Phosphohistidine phosphatase SixA, a bacterial enzyme, poses a mixed chemical problem at this site. Aromatic and aliphatic side chains need covering, yet they lie beside lysines, arginines and exposed backbone groups that need water or a polar partner.

The target sequence is: MQLYFLRHGEADWPDWKKSDDERPLTKPGKKEMHEVGAFLARLKVRPDLILTSPLPRASQTAEIAAEHLKSKCREDKRLAPGFGPAELEELSRKYSVESLMVVGHEPDFTKTISALTGASLKLSKAGVALVDVDLSSRKGRLLWLFPPKVTKK

The starting design, a 70-residue minibinder, is: MVEKELREMFKGLDTPDNRIIEAREITEEEFKKEEPDVAPSAKGLRFFVVVFQKDDGSRKSVYFIKVEKR

A model of the two together, with the target as the first chain:
Amino acid sequence: MQLYFLRHGEADWPDWKKSDDERPLTKPGKKEMHEVGAFLARLKVRPDLILTSPLPRASQTAEIAAEHLKSKCREDKRLAPGFGPAELEELSRKYSVESLMVVGHEPDFTKTISALTGASLKLSKAGVALVDVDLSSRKGRLLWLFPPKVTKK
Amino acid sequence: MVEKELREMFKGLDTPDNRIIEAREITEEEFKKEEPDVAPSAKGLRFFVVVFQKDDGSRKSVYFIKVEKR
């Protein structure tokens, strides 16, 4: 199974007064996610399904990605903070697809990728990694990682 | 060989108004200079850059990681 890990975009609001869980994407965060989504679409990234944490910053990220990648998108509570290898196993049993994108949070994704592959890599906000997962062995191979800054320098 | 593989991987982005002008393997030091927050630590990591030339004369560089197939 091809498994894409997409960390939610920027949601850093100065003086945020509501629950941390309620933080949506910022306006720059939405703009960046449109750029990342367009980049992935042109790179021929076409997940059969996108699953997202129900937290607004993640679900908004997933909606933008789904628009560009022309993929179905669903919320799944297993992707909320606390996601790990056990939750991934449950998702893979519930959603039988060849390619899956999961949208969620750090440090959960760094820890999960490490458990699957042994690689230690940090996903910045809007960062994406691809892992080729053998579901029977619970082992994976990191294929690539794109940092969120797909911009010129 | 590496350049040909990278051009194939990015062919969907290689257009008349966004052309690949450079595609090569780079050192870990060069990658860390451009993407310090990734903090990679694993065996078999390879680092790459693809540079695009836009119609307006500007350039866009994409730095990324791939893992050796072994």

All structures and changes in binding described here are computed, and none has been checked by measurement. Each mutant is made from, and compared with, the best design so far, called the template. Target residues are labelled as SixA's, and all others belong to the binder.

## Mutant 1: position 39

With Ala39→Gln, we'd expect binding stronger than the template's. The loop alanine only rests against SixA's Lys122. Glutamine keeps that contact and adds a hydrogen bond, which probably outweighs Lys60 losing contact with SixA's Thr151. This mutant becomes the template.

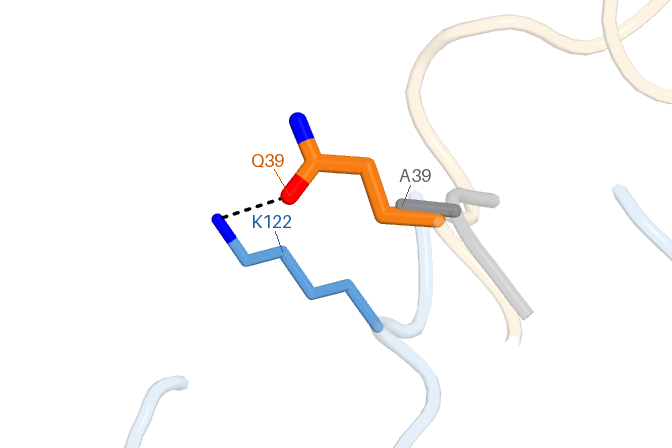
Ala39→Gln beside SixA's Lys122, with the old side chain gray, the new one orange and target residues blue. Throughout, dashed lines are the polar contacts of just the one model drawn; the description keeps to bonds found in a majority of the models.

## Mutant 2: positions 12 and 61

The Gly12→Trp, Ser61→Tyr mutant is predicted to bind far less tightly. Gly12 in helix 1 grazes SixA's Arg42, while Ser61 in strand 3 grazes SixA's Lys149 and Lys153. The mutant cannot be placed reliably, so either ring could be responsible.

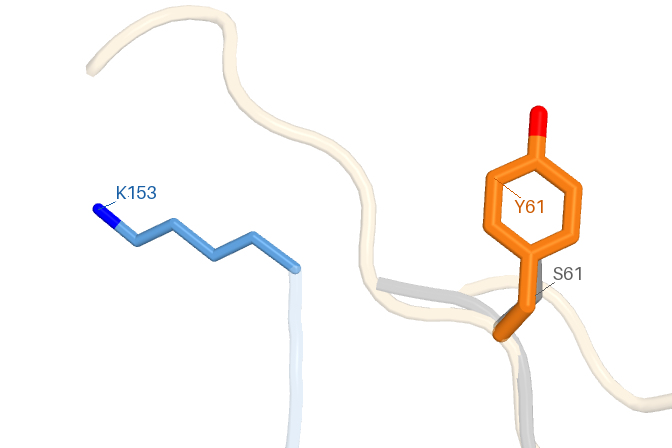
Ser61→Tyr, shown with SixA's Lys153.

## Mutant 3: positions 9 and 40

Carrying Met9→Leu and Pro40→Tyr, the binder forms a weaker predicted interaction. Met9 in helix 1 lies against SixA's Trp144 and Phe146, which the shorter leucine no longer covers. Tyr40 gains contact with SixA's Leu121, but in that loop Val38 loses its backbone bond with SixA's Lys122 to Gln39. Lost reach or a shifted loop could explain the decline.

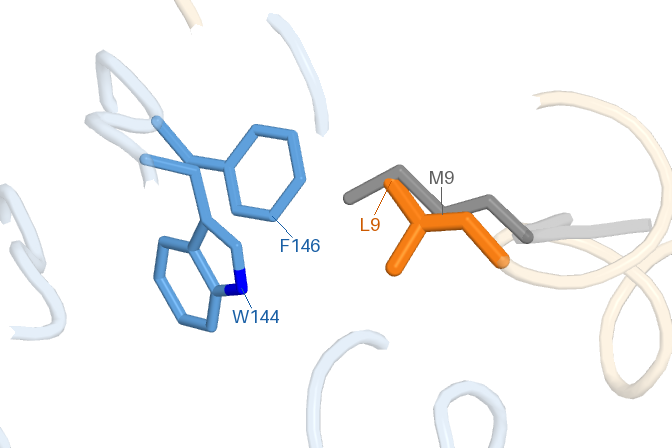
Met9→Leu beside SixA's Trp144 and Phe146.

## Mutant 4: position 64

One would expect Phe64→Trp to bind much more weakly than the template. Phe64, in strand 3, sits against SixA's Phe146, and tryptophan leaves no dependable model of the complex. Since the edit stands alone, it suggests that this spot cannot take a larger ring system.

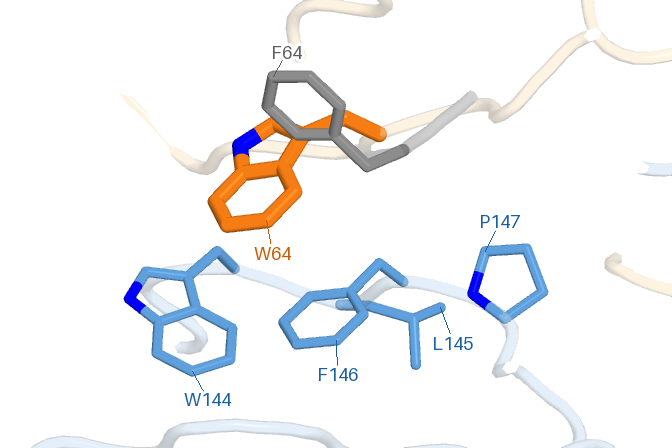
Phe64→Trp with SixA's Trp144, Leu145, Phe146 and Pro147.

## Mutant 5: positions 35 and 41

Following Glu35→Tyr and Ser41→Leu, the modelled complex is far less stable. Tyr35 extends glutamate's contact with SixA's Pro147 to Pro148 and Lys152. However, Leu41 merely leans on SixA's Ser120 where serine made a backbone hydrogen bond, and Val38 and Gln39 lose their bonds to SixA's Lys122. The added surface seems a poor trade for the loop's hydrogen bonds.

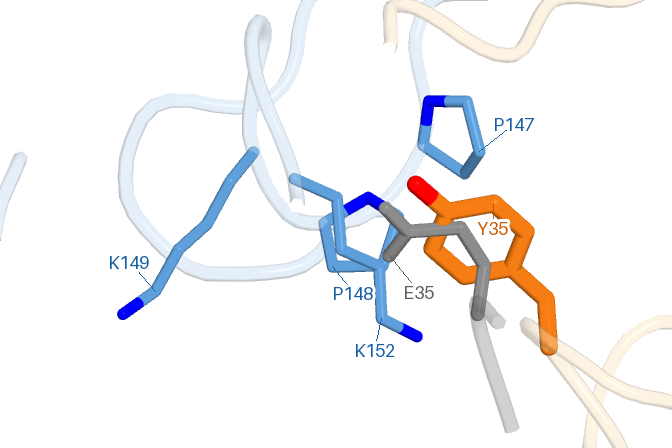
Glu35→Tyr with SixA's Pro147, Pro148, Lys149 and Lys152.

## Mutant 6: positions 10 and 34

With Phe10→Trp and Glu34→Phe, the binder is predicted to hold SixA far less firmly. Phe10 in helix 1 nestles among SixA's Phe39, Leu43 and Phe146, while Glu34 in helix 2 skims SixA's Lys149. No convincing complex emerges. Crowding by tryptophan is plausible, but so is harm from the lost charge.

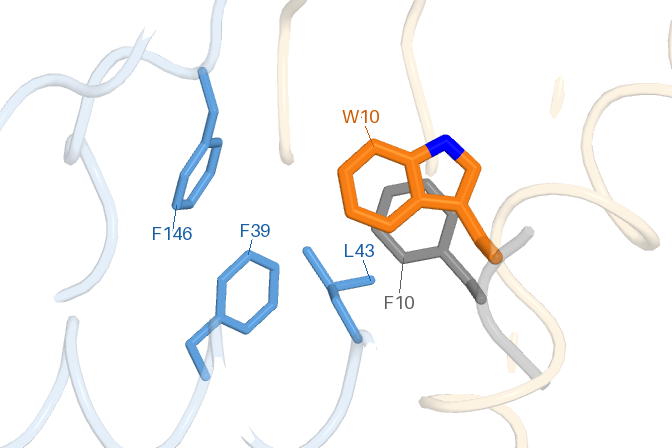
Phe10→Trp among SixA's Phe39, Leu43 and Phe146.

## Mutant 7: positions 63 and 65

For Tyr63→Gln with Ile65→Asp, we'd expect much weaker binding. In strand 3, Tyr63 brushes SixA's Pro147 and Ile65 pairs its backbone with SixA's Leu145. The mutant's placement is uncertain. Aspartate suits strands and hydrophobic surroundings poorly, though the lost tyrosine may also matter.

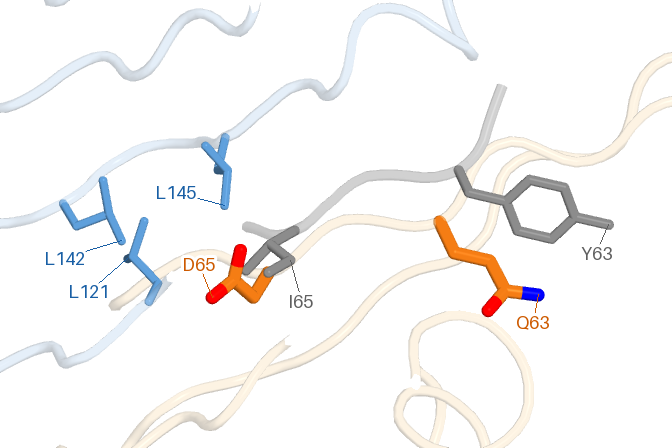
Ile65→Asp and Tyr63→Gln with SixA's Leu121, Leu142 and Leu145.

## Mutant 8: positions 13 and 64

The Leu13→Tyr, Phe64→Tyr mutant is computed to bind far less tightly. Leu13 in helix 1 covers SixA's Phe39, Arg42 and Leu43, and Phe64 meets SixA's Phe146. No reliable arrangement is found. Both edits add bulk and a polar group to greasy contacts, echoing the tryptophan at 64.

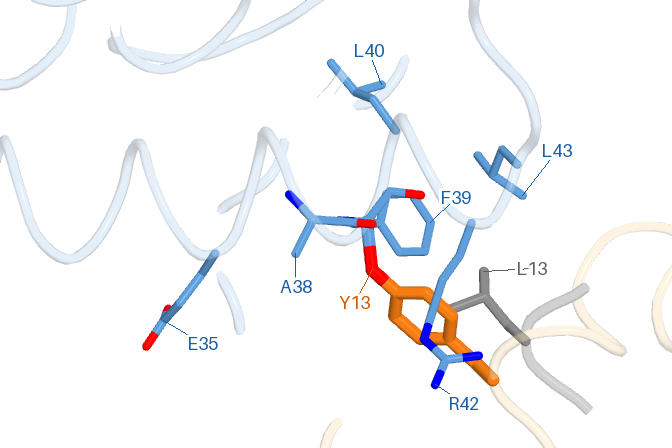
Leu13→Tyr with SixA's Phe39, Arg42, Leu43 and their neighbours.

## Mutant 9: positions 35 and 45

Carrying Glu35→Ile and Leu45→Arg, the binder makes a far weaker predicted interaction. Glu35 lies against SixA's Pro147, and Leu45 in strand 2 just reaches SixA's Leu142. Without a trustworthy model of the mutant, contacts cannot explain the loss.

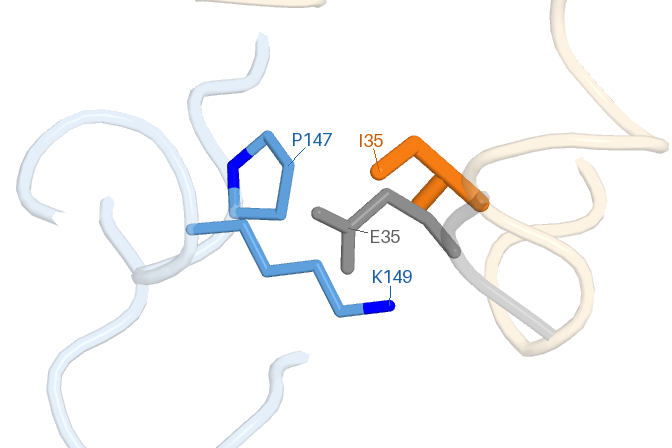
Glu35→Ile near SixA's Pro147 and Lys149.

## Mutant 10: positions 13 and 39

One would expect Leu13→Trp with Gln39→Glu to bind more weakly. Trp13 still meets SixA's Phe39 and Arg42 but loses SixA's Leu43, perhaps because it is too broad to settle in. Glu39 exchanges the hydrogen bond to SixA's Lys122 for a salt bridge, which does not rescue the pair.

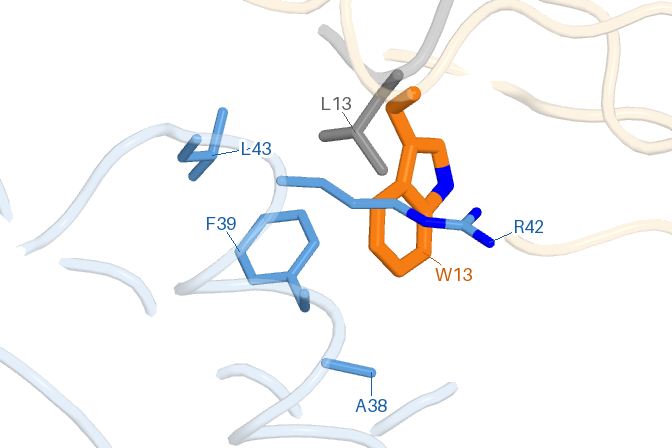
Leu13→Trp with SixA's Ala38, Phe39, Arg42 and Leu43.

## Mutant 11: positions 60 and 66

Following Lys60→Arg and Lys66→Met, both in strand 3, the complex is predicted to be less stable. Arg60 firms up a faint contact with SixA's Thr151, and Met66, like lysine, hardly reaches SixA's Leu143 and Trp144. The likelier cost is elsewhere, as Gln39 lets go of SixA's Lys122.

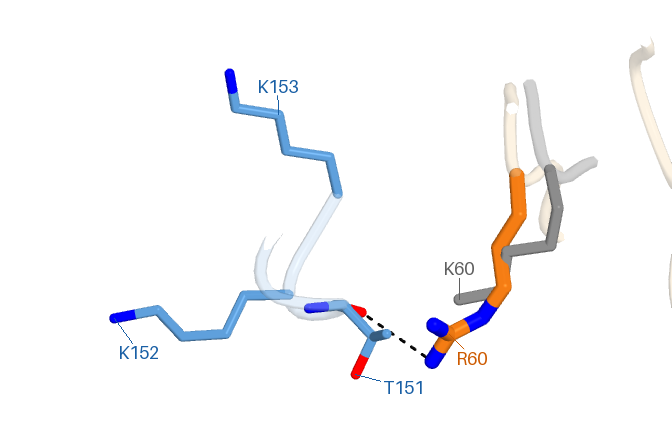
Lys60→Arg with SixA's Thr151, Lys152 and Lys153.

## Mutant 12: positions 39 and 59

With Gln39→Leu and Arg59→Thr, the modelled binder holds SixA less firmly. Leucine's side chain cannot hydrogen-bond to SixA's Lys122 and only grazes it. Thr59 in strand 3 gives up a marginal contact with SixA's Lys153. The result fits a polar preference at 39 without isolating it.

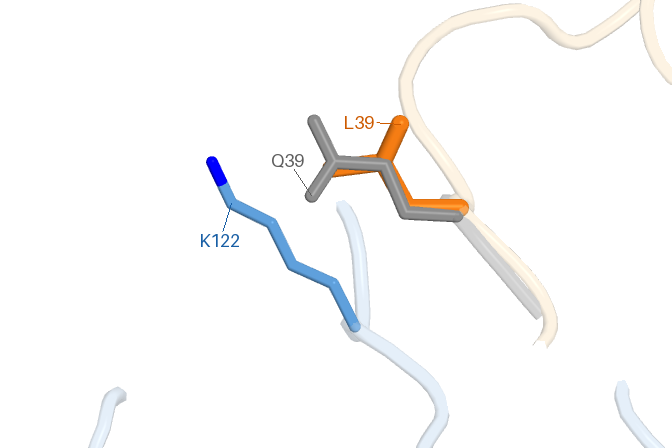
Gln39→Leu beside SixA's Lys122.

## Mutant 13: positions 41 and 60

For Ser41→Asp with Lys60→His, we'd expect stronger binding. Asp41 keeps the backbone bond with SixA's Ser120, and His60 only skims SixA's Val150, so contacts do not explain the gain. Both edits make the binder less positive, which may suit this lysine-rich surface. Both pass into the template.

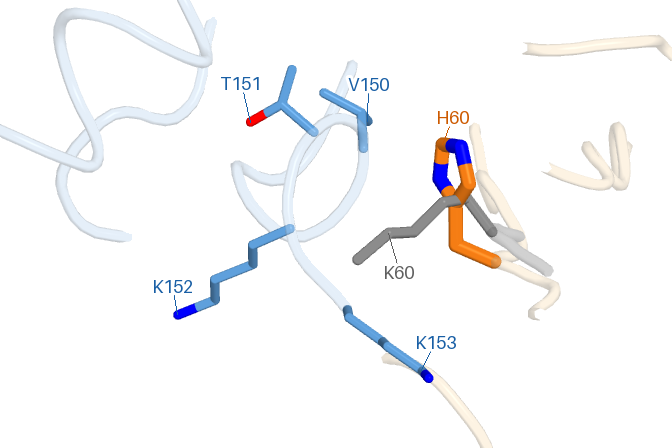
Lys60→His with SixA's Val150, Thr151, Lys152 and Lys153.

## Mutant 14: positions 39 and 66

The Gln39→Pro, Lys66→Met mutant is predicted to bind far less tightly. Pro39 loses the hydrogen bond to SixA's Lys122. Its neighbours Val38 and Asp41 lose their backbone pairing, although Asp41 finds another bond to SixA's Ser120. Met66 remains peripheral, so distortion of the loop by proline is the likelier cause.

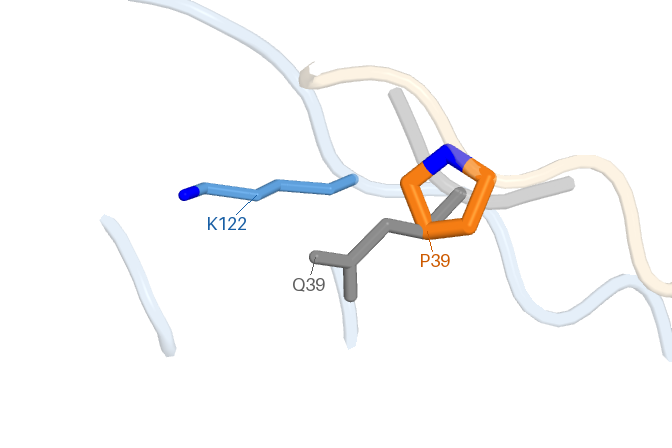
Gln39→Pro beside SixA's Lys122.

## Mutant 15: positions 9 and 34

Carrying Met9→Val and Glu34→Arg, the binder forms a much weaker computed interaction. Met9 reaches SixA's Phe146 and Glu34 lies near SixA's Lys149, but the mutant has no well-defined position. Valine may be too short, as leucine seemed to be, and arginine may repel the lysine.

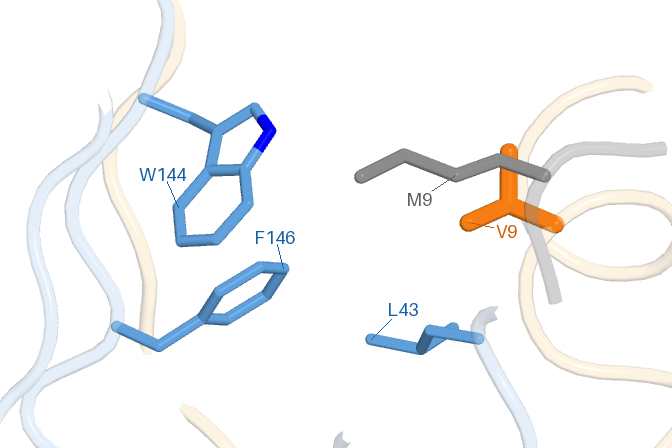
Met9→Val with SixA's Leu43, Trp144 and Phe146.

## Mutant 16: positions 34 and 41

One would expect Glu34→Phe with Asp41→Ser to bind far more weakly. Phe34 makes no lasting contact, Ser41 retains the backbone bond with SixA's Ser120, and Leu13 slips off SixA's Leu43. These changes seem small for such a drop, which may instead reflect removing two negative charges.

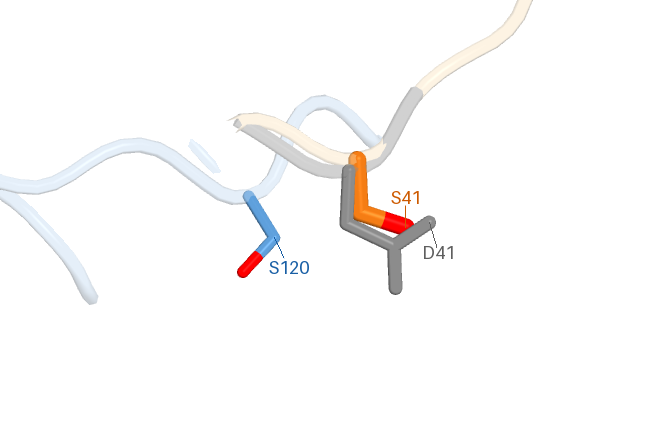
Asp41→Ser beside SixA's Ser120.

## Mutant 17: position 41

Following Asp41→Phe, the predicted complex is far less stable. Asp41 pairs its backbone with SixA's Ser120, whereas the mutant cannot be positioned reliably. Together with the earlier leucine, this single edit suggests that the loop needs a small, polar residue here.

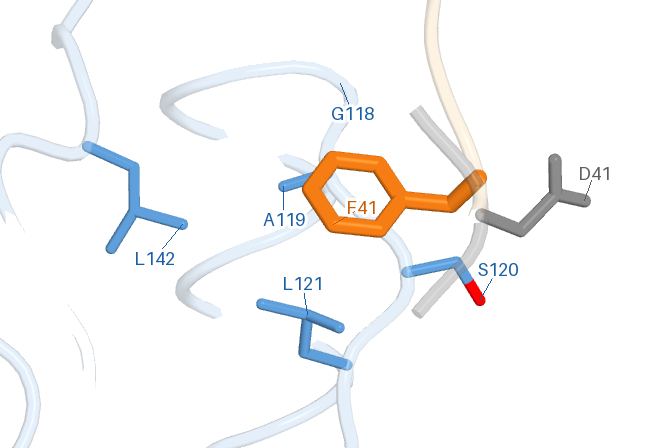
Asp41→Phe with SixA's Gly118, Ala119, Ser120, Leu121 and Leu142.

## Mutant 18: positions 62 and 67

With Val62→Ile and Val67→Ile, both in strand 3, the binder is expected to hold SixA far less firmly. Ile62 keeps SixA's Phe39 and Phe146 but loses SixA's Val150. Ile67 keeps valine's contacts and adds SixA's Arg141. The contacts hardly account for the size of the loss, though extra bulk may strain a close fit.

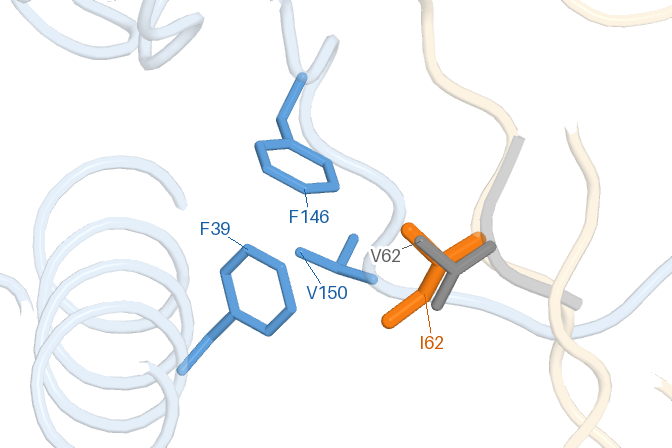
Val62→Ile with SixA's Phe39, Phe146 and Val150.

## Mutant 19: positions 54 and 67

For Lys54→Asn with Val67→Ala, we'd expect stronger binding. Ala67 gives up side-chain contact with SixA's Leu142 and Leu143 but keeps its backbone bond to the latter. In strand 2, Asn54 meets SixA's Lys152 where lysine had no stable partner, and Asp56 gains a salt bridge to the same residue. Gly12 loses a backbone bond to SixA's Arg42. Reduced repulsion or reduced crowding could explain the gain, and both edits are kept.

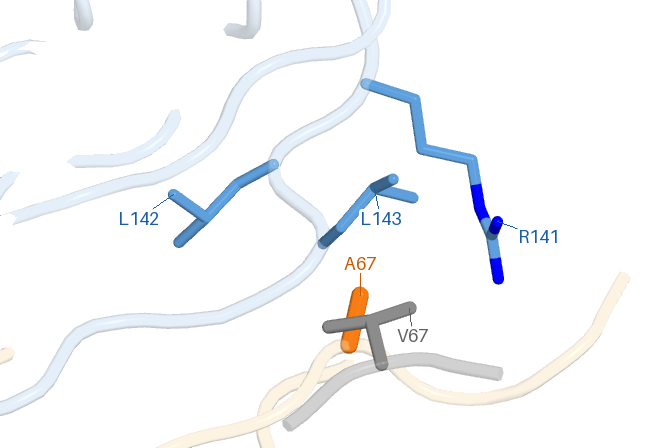
Val67→Ala with SixA's Arg141, Leu142 and Leu143.

## What SixA wants from a binder

The best design is mutant 19, which carries Ala39→Gln, Ser41→Asp, Lys54→Asn, Lys60→His and Val67→Ala. It is confidently modelled and predicted to bind far better than the start.

Its sequence is: MVEKELREMFKGLDTPDNRIIEAREITEEEFKKEEPDVQPDAKGLRFFVVVFQNDDGSRHSVYFIKAEKR

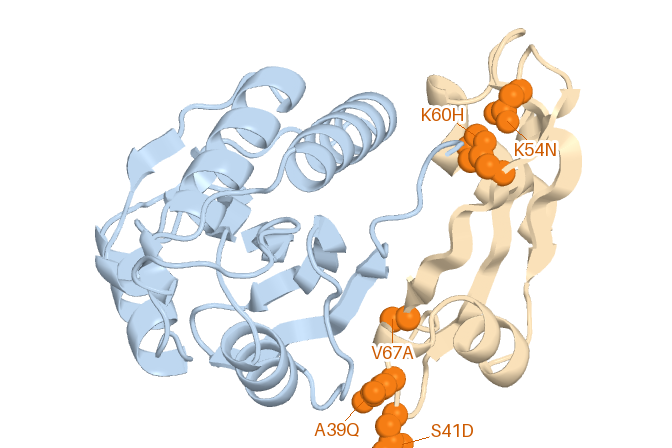
The final complex, with SixA pale blue, the binder pale orange and side chains that differ from the start as orange spheres.

The predictions favor a close-fitting hydrophobic centre, with Met9, Phe10, Leu13, Val62 and Phe64 covering SixA's Phe39, Leu43 and Phe146. They also favor intact backbone pairing: Ile65 and Ala67 with SixA's Leu145 and Leu143, and Val38 and Asp41 with SixA's Lys122 and Ser120.

Around that centre, they favor polar or acidic side chains. These include glutamine at 39 for SixA's Lys122, aspartate at 41, the original glutamates at 34 and 35, and Asn54, Asp56 and His60 near SixA's Lys152.

They argue against enlarging the central residues, shortening Met9, putting proline at 39 or a bulky hydrophobe at 41, and adding positive charge near SixA's lysines. The evidence is clearest for Gln39 and against Trp64 and Phe41, which were each tested alone. The other preferences are inferred from paired edits and modelled contacts.